User: The target is a Porphyromonas macacae protein annotated as "Zn-ribbon-containing, possibly RNA-binding protein and truncated derivatives", perhaps one domain of it. How does the starting nanobody sit on it?

Target: MRRAEPQRLGDVLDEWLTNEPELHERLMEAKLLQILPTALGPFEKFIAKKYVRDGILYLRMHSAAARQQLMTIREELRQKLNEQVGVELLRDIDIR

Starting nanobody: EVQLVESGGGLVQAGGSLRLSCVASGIIVSRVPMAWYRQPPGNERDWVATIAKGSTLYADSVKGRFTVSRDNAKNTLYLQMNSLEPEDTATYYCWDMFRQIWGQGTLVTVSS

This is the structural model for those sequences.
Amino acid sequence: MRRAEPQRLGDVLDEWLTNEPELHERLMEAKLLQILPTALGPFEKFIAKKYVRDGILYLRMHSAAARQQLMTIREELRQKLNEQVGVELLRDIDIR
Amino acid sequence: EVQLVESGGGLVQAGGSLRLSCVASGIIVSRVPMAWYRQPPGNERDWVATIAKGSTLYADSVKGRFTVSRDNAKNTLYLQMNSLEPEDTATYYCWDMFRQIWGQGTLVTVSS
């Protein structure tokens, strides 16, 4: 006799999103950009341009000093952002 | 659990100096980007300085007068404030960037 388990709405959405990988990636990129101002803290005011492409967060900064400091924590920031998004979205952060 | 406790605030005459301390528990201050913010009376919190690894960055209004440092043995972040001005009057907070946790604040009042 087959066991029947309750199917959560979240499980159905996860299955659907698994079959739509481009949509899932776009949704996660949008989530990342929504949380980014808070996650960047004091560095946010030095950002001239920000966008995500192909798993890379691009940050263009108008302060060389802020850019150099942010570069010292680039990998830690990448890990923190992925944790907050809930998936390994970013493979790198490109700070210029 | 992470806690940040600021101390060292008080009343000081213009031109004077104070050193603020932020004692941390639950994190290692040398491994976490930390910042000092201040909230002048009736105003929003303003960024003062950030320390990440060996790099420090200062707001223009305090550059040359304030210095951030750490004592890793005491797990403590410091803000040395020199040449204080009445405009420096504020409650000063330390802040953990990655956990986004604030301390309780310490009041600095600079009289003219």

Expert: It lies across a mostly helical surface. Binder Trp47, Trp95 and Gln100 cover the stretch from target Thr38 to Phe46, while CDR2 runs along target Ala65, Ala66, Gln69 and Thr72. In CDR3, Met97 and Phe98 meet a hydrophobic patch that includes target Leu40, Phe43, Ile73 and Leu77. All structures and outcomes here are computed predictions, unconfirmed by experiment.

User: Binder Ala52 in CDR2 rests against target Gln69. What does A52V do?

Expert: It brings a large predicted gain and becomes the running best. Val52 still meets Gln69, while binder Leu57 trades target Ala65 for Phe46 and binder Thr50 loses its contacts with Gln69. The branched side chain may fill the space better and resettle the loop.

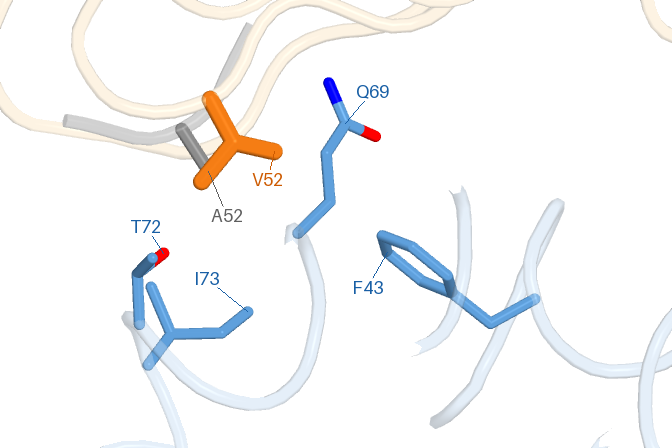
A52V, with the old side chain gray, the new one orange, and target Phe43, Gln69, Thr72 and Ile73 blue. Only one of the repeated predictions is pictured each time, with dashes for its possible hydrogen bonds; a bond that most other predictions lack is treated as absent in the text.

User: What about V52I, which lengthens that side chain beside target Gln69?

Expert: The edit is predicted to be tolerated, with no real change, so Val52 stays. Ile52 reaches target Phe43 and Ile73 as well as Gln69, but valine apparently supplies enough bulk already.

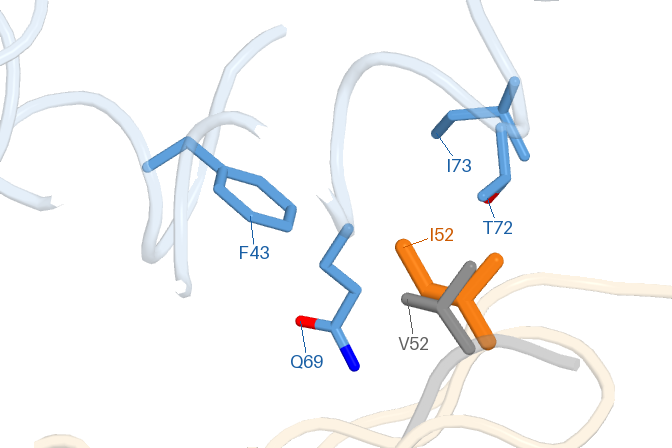
V52I with target Phe43, Gln69, Thr72 and Ile73.

User: Binder Thr50 in CDR2 now lies against target Pro42 and Phe43. How does T50I fare?

Expert: It is predicted to improve binding and joins the running best. Ile50 keeps both contacts, its backbone hydrogen-bonds to target Gln69, and binder Asp46 gains a salt bridge with target Lys45. Replacing a hydroxyl with hydrocarbon probably suits the two nonpolar rings.

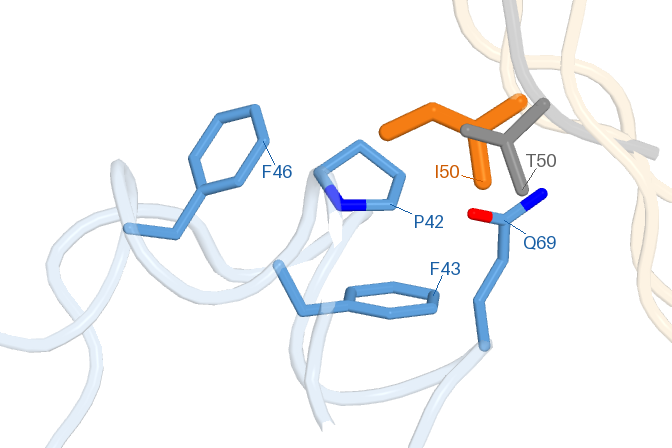
T50I with target Pro42, Phe43, Phe46 and Gln69.

User: And W95Y, where the CDR3 tryptophan covers target Gly41 and Pro42?

Expert: This is predicted to be advantageous and is carried forward. Tyr95 only grazes target Thr38, Gly41 and Pro42, but binder Ala35 and Met97 now reach Pro42, and binder Asp46 leans on target Lys45. A smaller ring may let its neighbours draw closer.

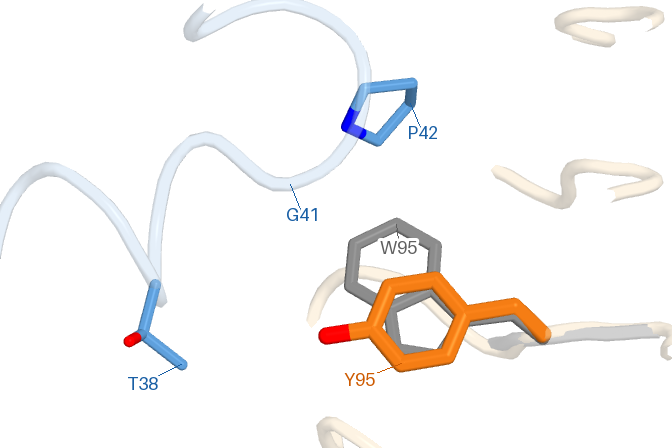
W95Y with target Thr38, Gly41 and Pro42.

User: Binder Ser55 in CDR2 sits against target Gln69, hydrogen-bonding through both backbone and side chain. What happens with S55F?

Expert: The result is a large predicted loss, and Ser55 stays. No reliable pose emerges, so the new contacts are unknown. Phenylalanine lacks the hydroxyl and may be too bulky for this polar contact.

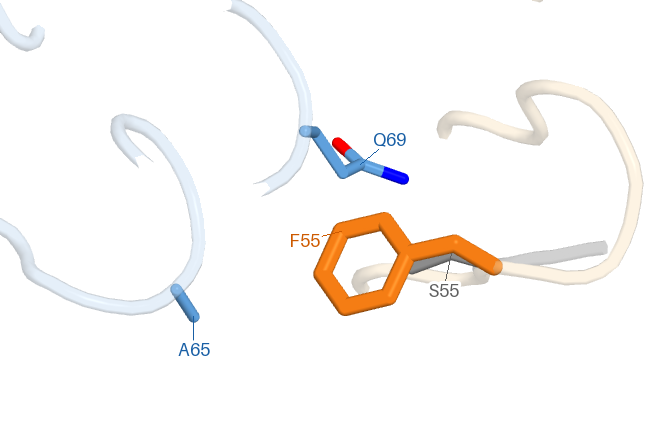
S55F laid onto the earlier design's pose, with target Ala65 and Gln69.

User: Binder Phe98 touches target Ile73, Glu76, Leu77 and Lys80, with a backbone hydrogen bond to Lys80. How does F98M compare?

Expert: It is predicted to impair binding severely and is dropped. Met98 finds no stable contact, and binder Asp46 no longer leans on target Lys45. A flexible chain probably cannot replace the broad ring against this helix.

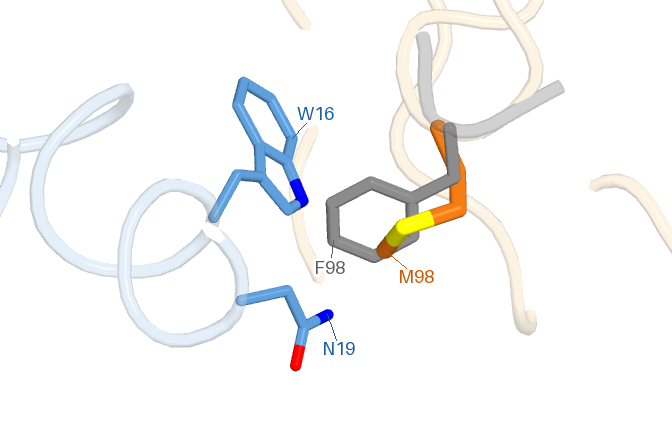
F98M with target Trp16 and Asn19, the old binder laid onto the new pose.

User: Binder Ile51 in CDR2 only brushes target Gln69. What does I51L change?

Expert: Predicted binding is about the same, so the running best keeps Ile51. Leu51 is just as marginal to the interface, which may explain the indifference.

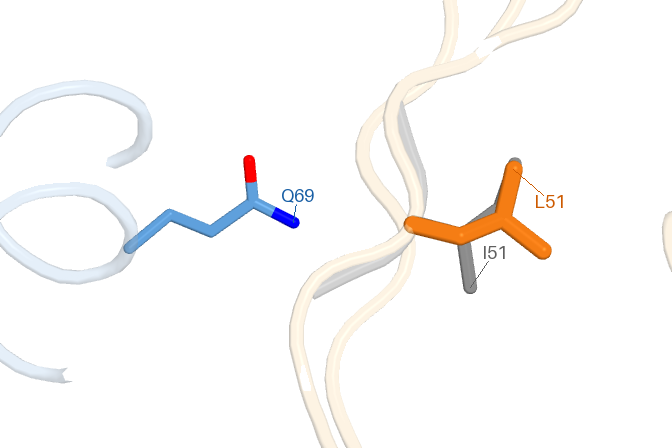
I51L beside target Gln69.

User: What about A35G in CDR1, where the alanine touches target Pro42?

Expert: That is predicted to be very damaging, so Ala35 remains. Gly35 has no lasting contact with the target. Removing the methyl group likely leaves a gap by the proline and may loosen the binder's backbone.

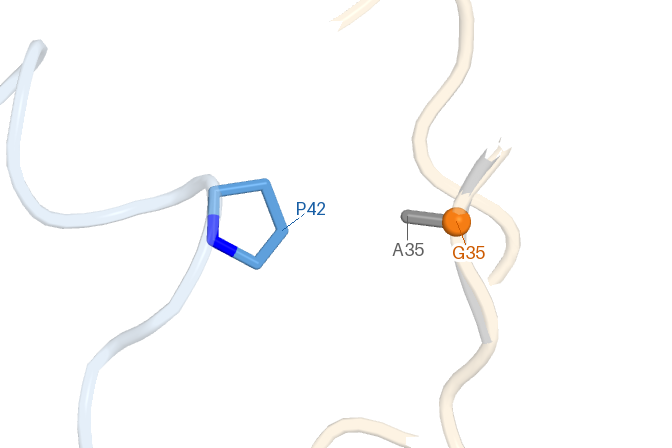
A35G beside target Pro42.

User: How does F98L do, replacing the ring that spans target Ile73, Glu76, Leu77 and Lys80?

Expert: It is predicted to diminish binding sharply and is set aside. The pose shifts, Leu98 lands on target Arg26, and binder Lys53 loses its hydrogen bond to target Thr72. Hydrophobicity alone seems insufficient to hold the original site.

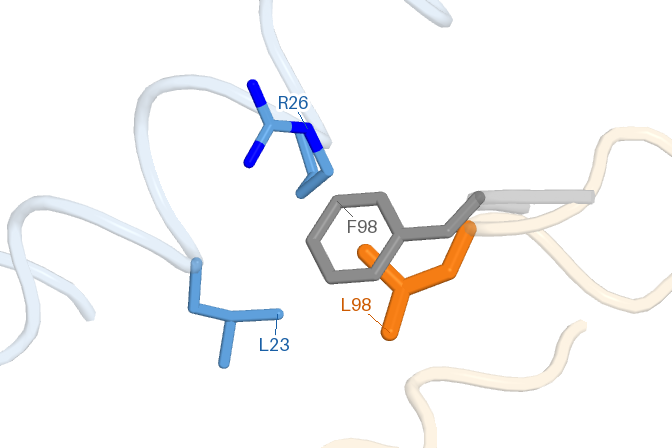
F98L with target Leu23 and Arg26, the old binder laid onto the new pose.

User: Binder Tyr95 skims target Thr38, Gly41 and Pro42. What follows from Y95P?

Expert: A large predicted loss follows, and Tyr95 stays. Pro95 makes no stable contact, binder Ala35 and Asp46 lose their packing against the target, and binder Gln100 loses a hydrogen bond to target Gln84. Proline may distort the base of CDR3, besides removing the bulk that either aromatic residue provides.

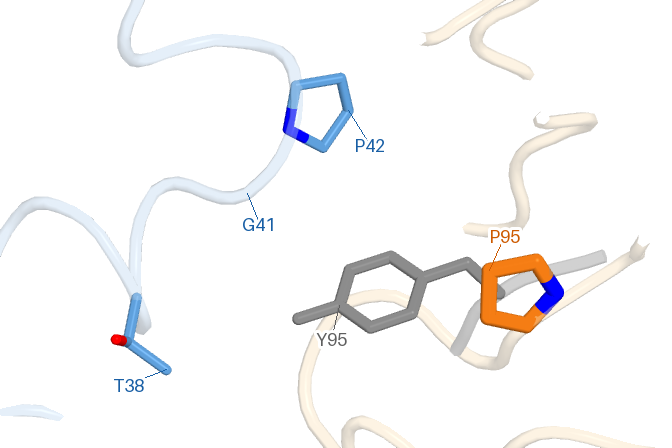
Y95P with target Thr38, Gly41 and Pro42.

User: Binder Lys53 in CDR2 hydrogen-bonds to the backbone of target Thr72. What does K53Y do?

Expert: It is predicted to be tolerated but no better, so Lys53 remains. Tyr53 rests on target Ile73 instead, and the bond from binder Gln100 to target Gln84 disappears. The new packing may offset the lost hydrogen bonds.

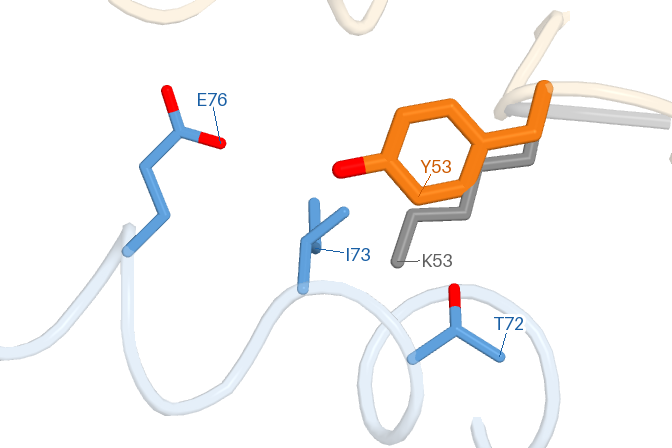
K53Y with target Thr72, Ile73 and Glu76.

User: And F98I, at the binder's contact with target Ile73, Glu76, Leu77 and Lys80?

Expert: This edit is predicted to impair binding greatly, and Phe98 stays. Ile98 keeps the backbone bond to Lys80 but lies only against Glu76. Among other shifts, binder Met97 loses target Leu40 and binder Ala35 loses target Pro42. Like methionine and leucine, isoleucine probably lacks the flat surface to span this patch.

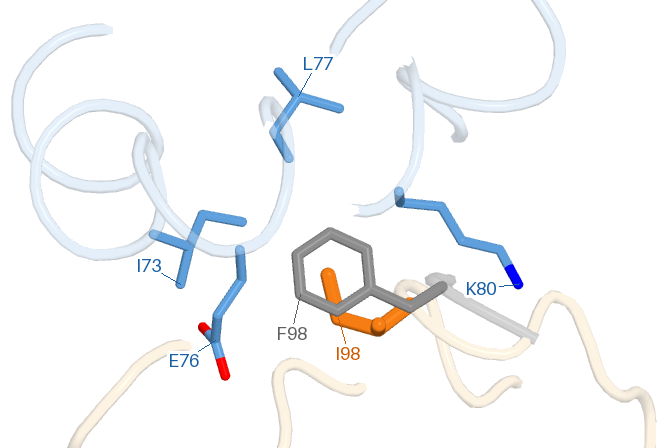
F98I with target Ile73, Glu76, Leu77 and Lys80.

User: Binder Leu57 in CDR2 nestles against target Phe46 and Ala66. How does L57K fare?

Expert: It is predicted to be highly damaging and is not kept. The design has no dependable pose to inspect, but a charge would plausibly fit poorly against these nonpolar residues.

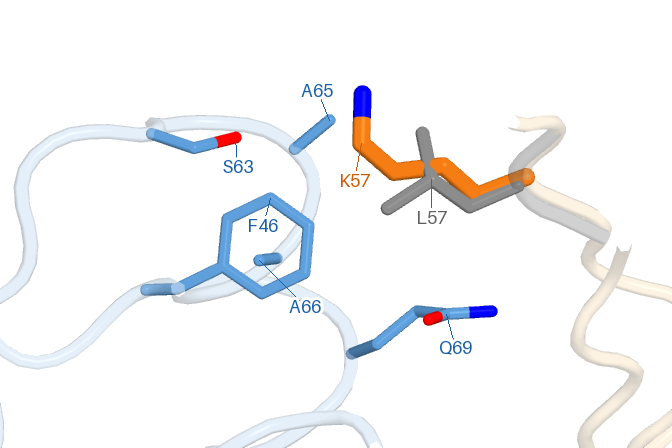
L57K laid onto the earlier design's pose, with target Phe46, Ser63, Ala65, Ala66 and Gln69.

User: What about T56Y, where the CDR2 threonine just reaches target Gln69?

Expert: There is no clear predicted gain or loss, so Thr56 stays. Tyr56 also hardly meets Gln69, suggesting that its ring points away from the target. Binder Asp46, Met97 and Gln100 lose some contact without evident cost.

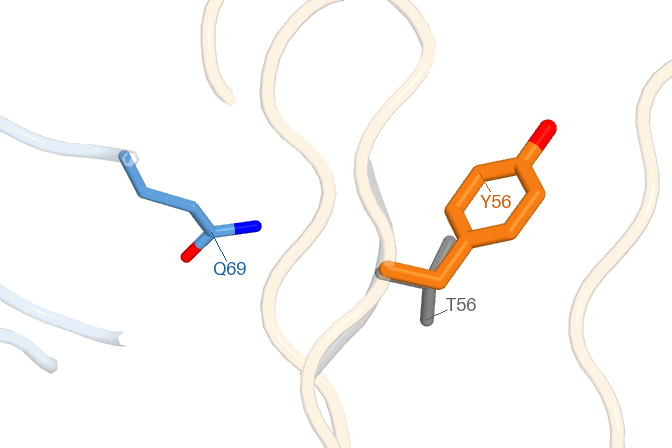
T56Y beside target Gln69.

User: What does L57E do to the leucine's site against target Phe46 and Ala66?

Expert: It is predicted to diminish binding steeply, so Leu57 remains. Again the pose is uncertain. Since both charges fare badly, the likely cause is the loss of hydrophobic packing.

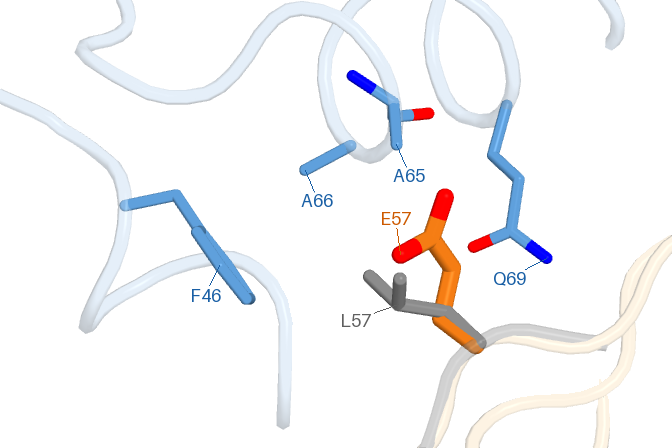
L57E laid onto the earlier design's pose, with target Phe46, Ala65, Ala66 and Gln69.

User: And K53R, at the lysine bonded to the backbone of target Thr72?

Expert: Predicted binding is essentially unchanged, and the running best stands. Arg53 keeps that bond and adds a salt bridge with target Glu76, which may be too exposed to water to add much.

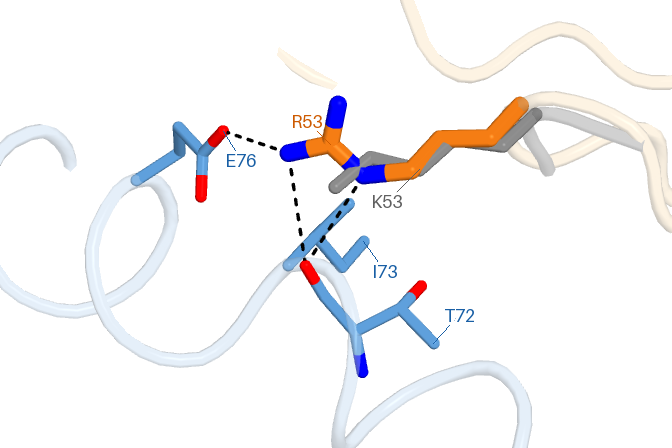
K53R with target Thr72, Ile73 and Glu76.

User: Which design is best overall, and what does this target want from a binder?

Expert: The best carries T50I/A52V/W95Y, a combination predicted to boost binding greatly over the start.

Final nanobody: EVQLVESGGGLVQAGGSLRLSCVASGIIVSRVPMAWYRQPPGNERDWVAIIVKGSTLYADSVKGRFTVSRDNAKNTLYLQMNSLEPEDTATYYCYDMFRQIWGQGTLVTVSS

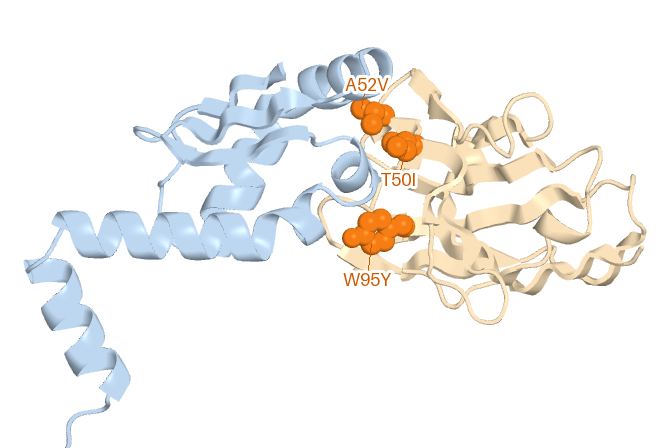
The final complex, with the target pale blue, the binder pale orange, and side chains that differ from the start as orange spheres.

The predictions favor a close hydrophobic fit over target Pro42, Phe43, Phe46 and Ile73. On the binder, that means isoleucine at 50, valine or isoleucine at 52, and leucine at 57, alongside Trp47 and Met97, whose replacement is untested. Near target Pro42, they favor keeping binder Ala35 and choosing tyrosine over tryptophan at 95. Binder Phe98 appears to anchor the interface along target Ile73 to Lys80, while small, polar Ser55 suits target Gln69.

Binder positions 51, 53 and 56 accept the edits tried, without predicted benefit. The predictions argue against an aliphatic side chain at 98, a charge at 57, a bulky ring at 55, glycine at 35 and proline at 95.